The target is a glyoxalase family protein from Pediococcus.

Target sequence: MNIREIDHITLTVADVARSERFYHEVFDMPILTDAPYPGVRAGKQRIYFTTKETQPAIAPAQPTSGSIALSLVAKNPMNEIVNHLKSYFVEIVDEPKQRQGTHGKVQSLLIKDPDGNVVEVANY

Starting nanobody, numbered sequentially along its chain: EVQLVESGGGLVQPGGSLTLSCAASGFTLSKYHMAWYRQAPGKKRELVAGIRIDGKPFYMDSVKGRFTISRDNAKNSVYLQMNSLRAEDTAVYYCAAFEKYDPKYGYWGQGTLVTVSS

Co-folded model of the target and the binder:
Amino acid sequence: MNIREIDHITLTVADVARSERFYHEVFDMPILTDAPYPGVRAGKQRIYFTTKETQPAIAPAQPTSGSIALSLVAKNPMNEIVNHLKSYFVEIVDEPKQRQGTHGKVQSLLIKDPDGNVVEVANY
Amino acid sequence: EVQLVESGGGLVQPGGSLTLSCAASGFTLSKYHMAWYRQAPGKKRELVAGIRIDGKPFYMDSVKGRFTISRDNAKNSVYLQMNSLRAEDTAVYYCAAFEKYDPKYGYWGQGTLVTVSS
Repeated sequence: MNIREIDHITLTVADVARSERFYHEVFDMPILTDAPYPGVRAGKQRIYFTTKETQPAIAPAQPTSGSIALSLVAKNPMNEIVNHLKSYFVEIVDEPKQRQGTHGKVQSLLIKDPDGNVVEVANY
Repeated sequence: EVQLVESGGGLVQPGGSLTLSCAASGFTLSKYHMAWYRQAPGKKRELVAGIRIDGKPFYMDSVKGRFTISRDNAKNSVYLQMNSLRAEDTAVYYCAAFEKYDPKYGYWGQGTLVTVSS
């Protein structure tokens, strides 16, 4: 077996349109139009959104909103990330600091999305 | 009719203080993120400070520690206390209200001029 990459992930959210607007407007992630499920494009990957009510027949054992943490890598320097988040009224719940990323040390901060999921925004 | 009206601008000496007010009519401020922007002659409009729907303020680095934003939902108003004013703070100051994340889709006031000059 040789896994190359994550193809997509699916988040359980309270409101699909709200989540699409957040990720699209704040992170410039295009809203999917030719995809089997609602979502946004995050680089080469997709983030799909479902609700508790729209789960597929084979679903996660606990399809719970606000239950995930994810990390996003931005090419922007940290000061630009901070200023952008401020201008979009996104609260920074943990201020920028050095953290360990998958590929080495990063500067990163933490926010919460509309469902309370923890989102790290990192720059290598 | 939805309106934001700024007041309190004027001429002030460097190191001085000034309080700007923004009164809303035709809508309820408590449902909006509020911000102050400014535009100096020949420059692009820039964010100065904001206050979220939940009341938490934030400041751009150029004004942090000198300016304080507040909201009074009962008076449907937002304020900007400006202390330790500098010549580079000279600008037209705009109040803005945002229901959505993207700042280009907000309601804007007409502006109030602040001049910091010795």

All structures here are computed, so every effect on binding is a prediction rather than a measurement.

## Step 1

What does M34W+K56Y do to the starting nanobody? Predicted affinity decreases sharply, and no reliable binding pose emerges. Binder M34 only grazes target F89, whereas K56 in CDR2 forms a salt bridge with target E91. Tyrosine cannot keep that charge pairing, but either replacement could be responsible. The start remains the working design.

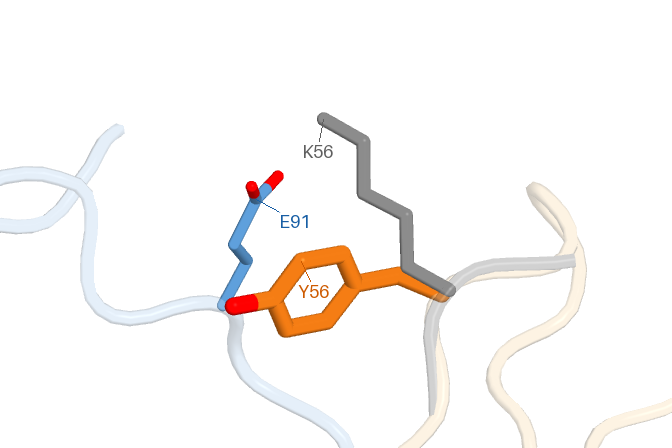
K56Y near target E91, with the variant overlaid on the earlier pose, the old side chain gray, the new one orange and the target blue. Only one of the repeated predictions is pictured each time, with dashes for its possible hydrogen bonds; the text goes by what most predictions agree on, which may be fewer bonds.

## Step 2

How does K104D, a charge reversal in CDR3, fare? It is strongly disfavored by the calculation and is dropped. The lysine has no stable partner on the target, so its contacts do not explain why the variant lacks a convincing pose.

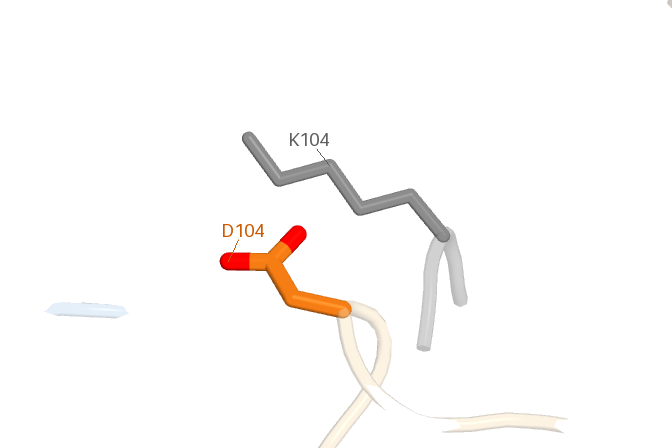
K104D, with no target residue near enough to draw.

## Step 3

What happens with H33D+R52F+F58L+K104D? The combination outperforms the start in silico and becomes the working design. Binder R52 touched target F89 and hydrogen-bonded to its backbone; F52 lies against target F89, V90 and E91, a plausible site for an aromatic ring. Binder L58 keeps target K86 but loses F89, while D33 retains the contact with F89.

The pose shifts: binder L47 reaches F89, and K56 trades its salt bridge with target E91 for one with E95, plus a hydrogen bond to the I92 backbone. The gain comes although D33 and D104 sit near like charges, target E91 and E25 respectively. No single replacement can take the credit, but K104D is evidently tolerated in this company.

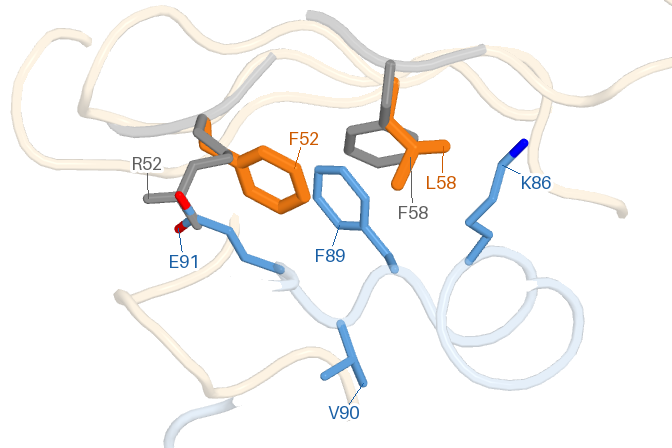
R52F+F58L beside target K86, F89, V90 and E91, with the old binder overlaid on the new pose.

## Step 4

How does CDR2 respond to G50F+F52N? The predicted effect is strongly negative, with no dependable pose, and both are discarded. Binder G50 lies just within reach of target F89, where a ring may not fit, and asparagine removes the broad nonpolar face of F52. Crowding, lost packing or both could be at work.

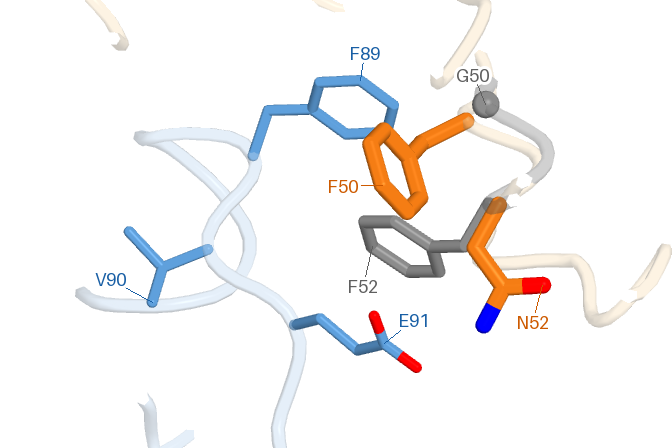
G50F+F52N overlaid on the earlier pose, near target F89, V90 and E91.

## Step 5

What follows from A35Y+G50I+F98M+Y101R? The variant is far inferior by the score, cannot be placed reliably and is set aside. Binder A35, G50 and F98 all border target F89, so enlarging the first two may crowd its ring. Y101R also puts a positive charge where tyrosine met target K112. These possible causes cannot be separated.

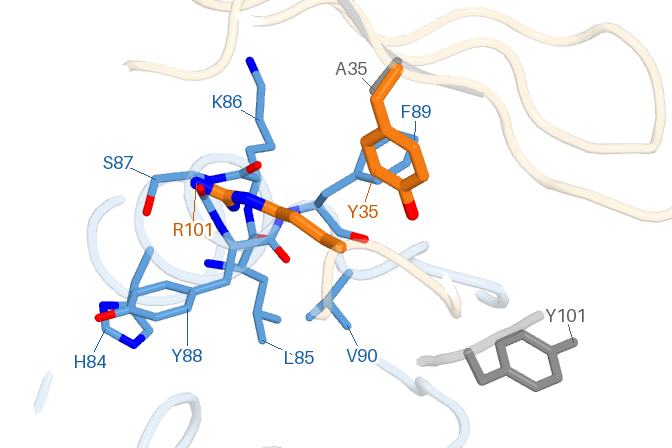
A35Y+Y101R overlaid on the earlier pose, with target residues H84 through V90.

## Step 6

What is the effect of D54S in CDR2? Predicted affinity increases, and S54 joins the working design. The aspartate sat near target E91, another negative side chain, whereas serine hydrogen-bonds to it. Exchanging a likely repulsion for a polar partnership probably accounts for the gain.

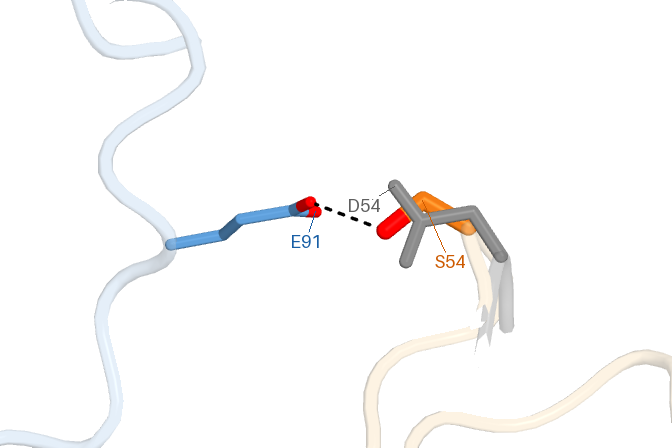
D54S beside target E91.

## Step 7

How does F98W, a larger ring in CDR3, compare? It underperforms in silico, so F98 stays. Both rings rest against target F89, but the loop's other contacts change: binder Y101 leaves target K112 and G116 for F22, and binder K100 meets target R18 and P114. The added bulk may push the loop into a less suitable arrangement.

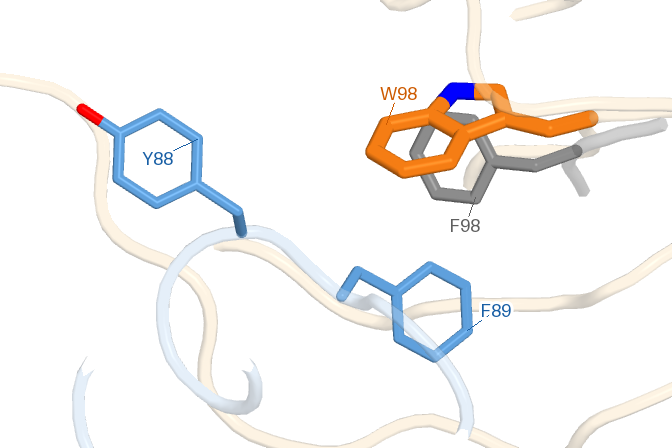
F98W beside target Y88 and F89.

## Step 8

What does F52L+Y59W+Y101F+P103A produce? It is heavily disfavored by the calculation, yields no trustworthy pose and is not kept. All four binder positions touch the target in the working design: F52 at F89 through E91, Y59 through a backbone hydrogen bond to K86, Y101 at K112, P114 and G116, and P103 at F89. This step alone cannot assign the loss.

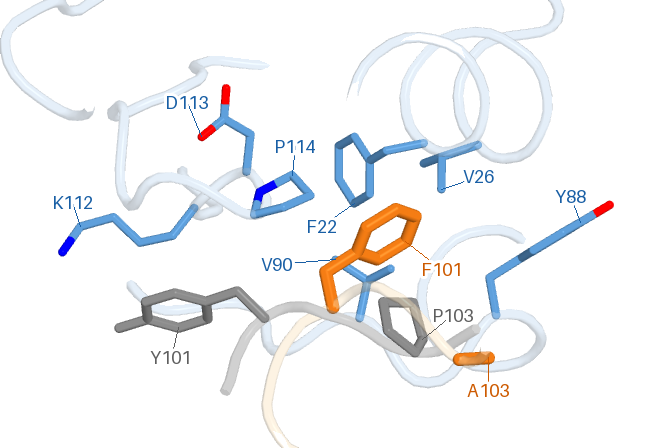
Y101F+P103A overlaid on the earlier pose, near target residues including F22, Y88, K112 and P114.

## Step 9

And F52L by itself? Predicted affinity decreases steeply, again without a reliable pose, so F52 is retained. Leucine is hydrophobic too, which suggests that covering target F89, V90 and E91 takes the size and flat shape of phenylalanine. This replacement would suffice to explain step 8, though it does not show the others to be harmless.

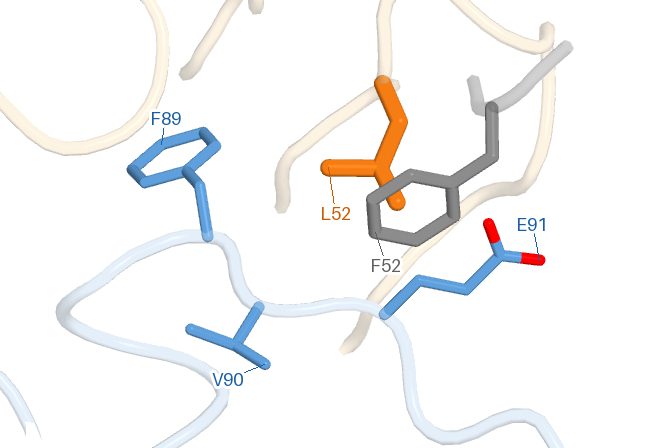
F52L beside target F89, V90 and E91.

## Step 10

What does P103I change? The predicted effect is roughly neutral, and the working design keeps proline. Binder P103 touches target F89, while isoleucine touches target F22 instead. One nonpolar contact may simply compensate for the other.

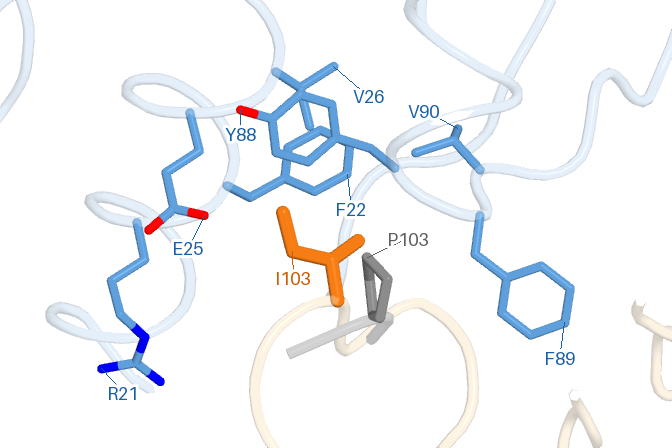
P103I among target residues including F22, E25, Y88 and F89.

## Step 11

How does M34V+K100Q perform? It is superior by the score, and both replacements are carried forward. Before and after, binder position 34 only brushes target F89, and position 100 only brushes target P114. The contacts do not explain the gain or reveal which replacement supplies it.

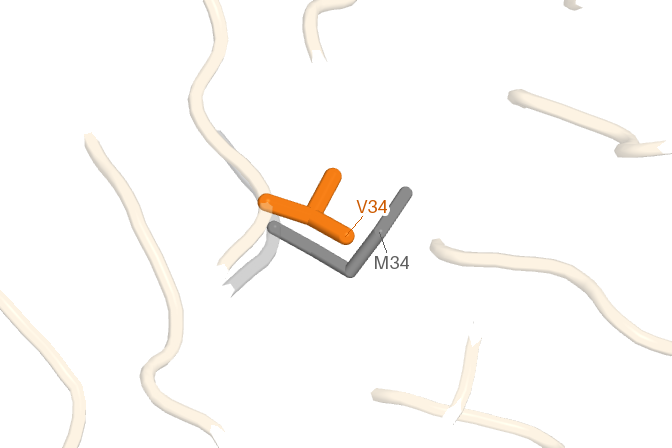
M34V, with no target residue close enough to show.

## Step 12

What comes of V34M+Q100R+P103I+D104G? The set underperforms in silico and is dropped. Glycine removes the negative charge near target E25, I103 spreads over target F22, E25, V26 and Y88, and binder D102 gains a salt bridge with target R21. However, position 103 loses target F89, and R100 brings a positive charge near target R18. These costs, or the return to M34, may outweigh the new contacts.

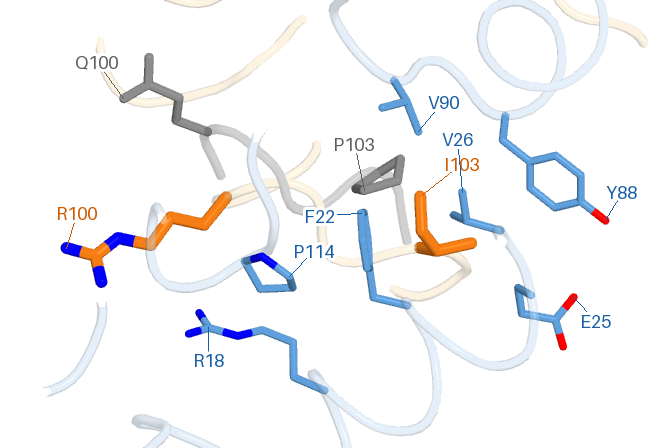
Q100R+P103I near target residues including R18, F22, Y88 and P114.

## Step 13

How does P103I alone behave now that V34 and Q100 are in place? The predicted effect is negative, so P103 stays. Proline here touches both target F22 and F89, and isoleucine exchanges them for Y88. Binder F98 also loses F89, although L58 gains it. Proline may have more to contribute than in step 10, a reminder that a replacement's effect depends on its background.

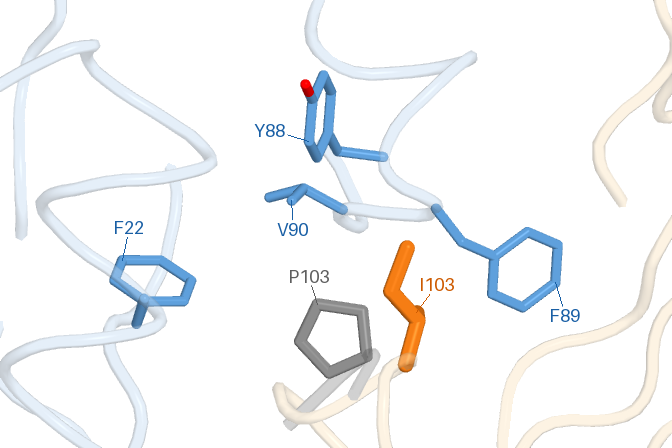
P103I beside target F22, Y88, F89 and V90.

## Step 14

Where does G50L+F52H+K56N+Y101T lead? It is far inferior by the score, has no credible pose and is rejected. Leucine adds bulk near target F89, histidine makes the ring at binder position 52 smaller and more polar, asparagine cannot form the salt bridge to target E95, and threonine has less reach toward target K112 and G116. Any of these could contribute.

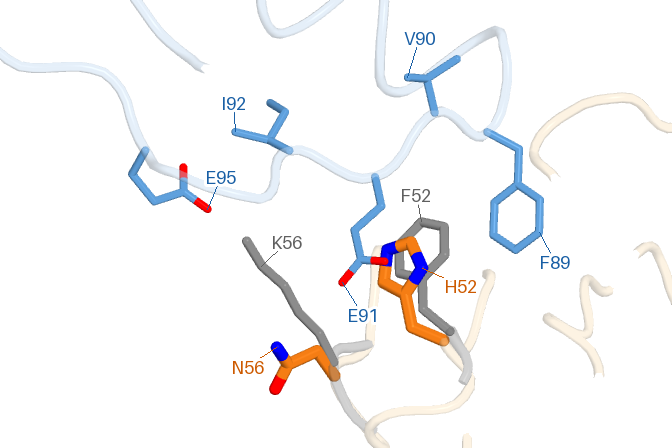
F52H+K56N overlaid on the earlier pose, with target F89, V90, E91, I92 and E95.

## Step 15

What about the smaller side chains of D33S+L58V? They are disfavored by the calculation and are not adopted. S33 still meets target F89, and V58 keeps target K86 while adding F89. Farther away, binder P103 loses target F22 and F89, and Y101 loses target G116. The cost may therefore be indirect, and neither replacement is isolated.

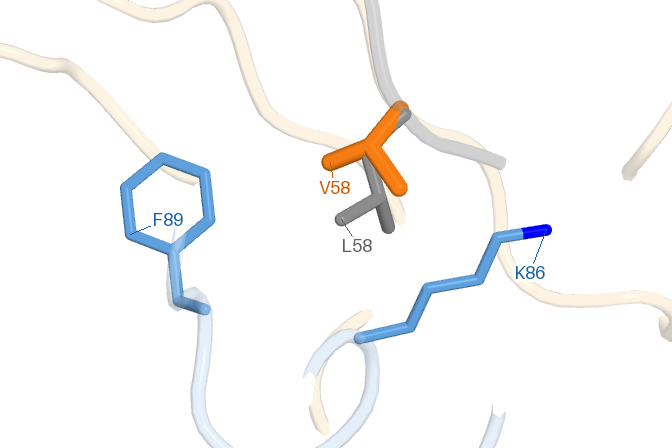
L58V beside target K86 and F89.

## Step 16

What happens when F98R puts a charge in place of a ring? Predicted affinity is essentially unchanged, and F98 is kept. Arginine still lies against target F89, presumably through its long stem, and hydrogen-bonds to that residue's backbone. Binder D102 gains a salt bridge with target R18, while P103 loses target F89 and Y101 loses target G116. Gains and losses appear to balance.

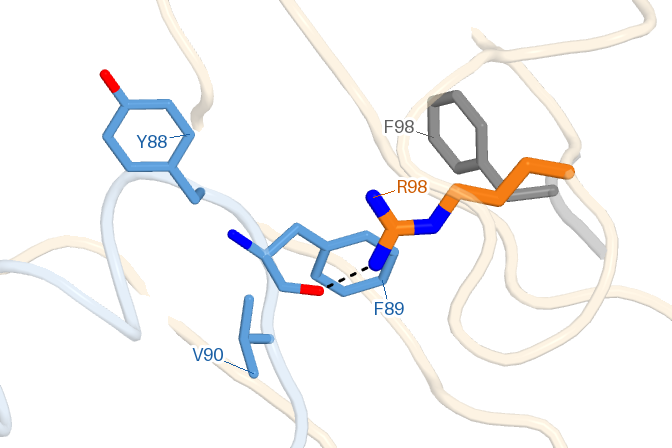
F98R beside target Y88, F89 and V90.

## The resulting design

The best design is the one from step 11, carrying H33D+M34V+R52F+D54S+F58L+K100Q+K104D. It far outperforms the start in silico, and its interface is modeled with confidence.

Final sequence: EVQLVESGGGLVQPGGSLTLSCAASGFTLSKYDVAWYRQAPGKKRELVAGIFISGKPLYMDSVKGRFTISRDNAKNSVYLQMNSLRAEDTAVYYCAAFEQYDPDYGYWGQGTLVTVSS

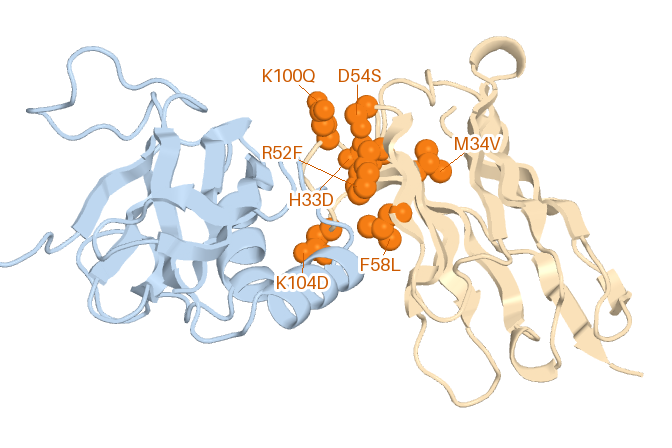
The final complex, with the target pale blue, the binder pale orange and side chains that differ from the start as orange spheres.

The predictions favor a binder that surrounds target F89, here with D33, A35, L47, F52, F98 and P103. Phenylalanine at 52 is the clearest preference, since even leucine is strongly disfavored. Position 98 accepts phenylalanine or arginine better than tryptophan, and proline at 103 matches or beats isoleucine.

Around this center, the models favor a neutral hydrogen-bonding serine at binder position 54, facing target E91. They also retain binder K56 against target I92 and E95, binder L58, Y59 and M60 along target K86, and binder Y101 against target K112 and G116, although none of these is tested alone.

The predictions argue against an acid at binder position 54 and against giving up F52. More tentatively, because the evidence comes from combined replacements, they discourage bulk at 35 and 50, where small residues appear to leave room for target F89.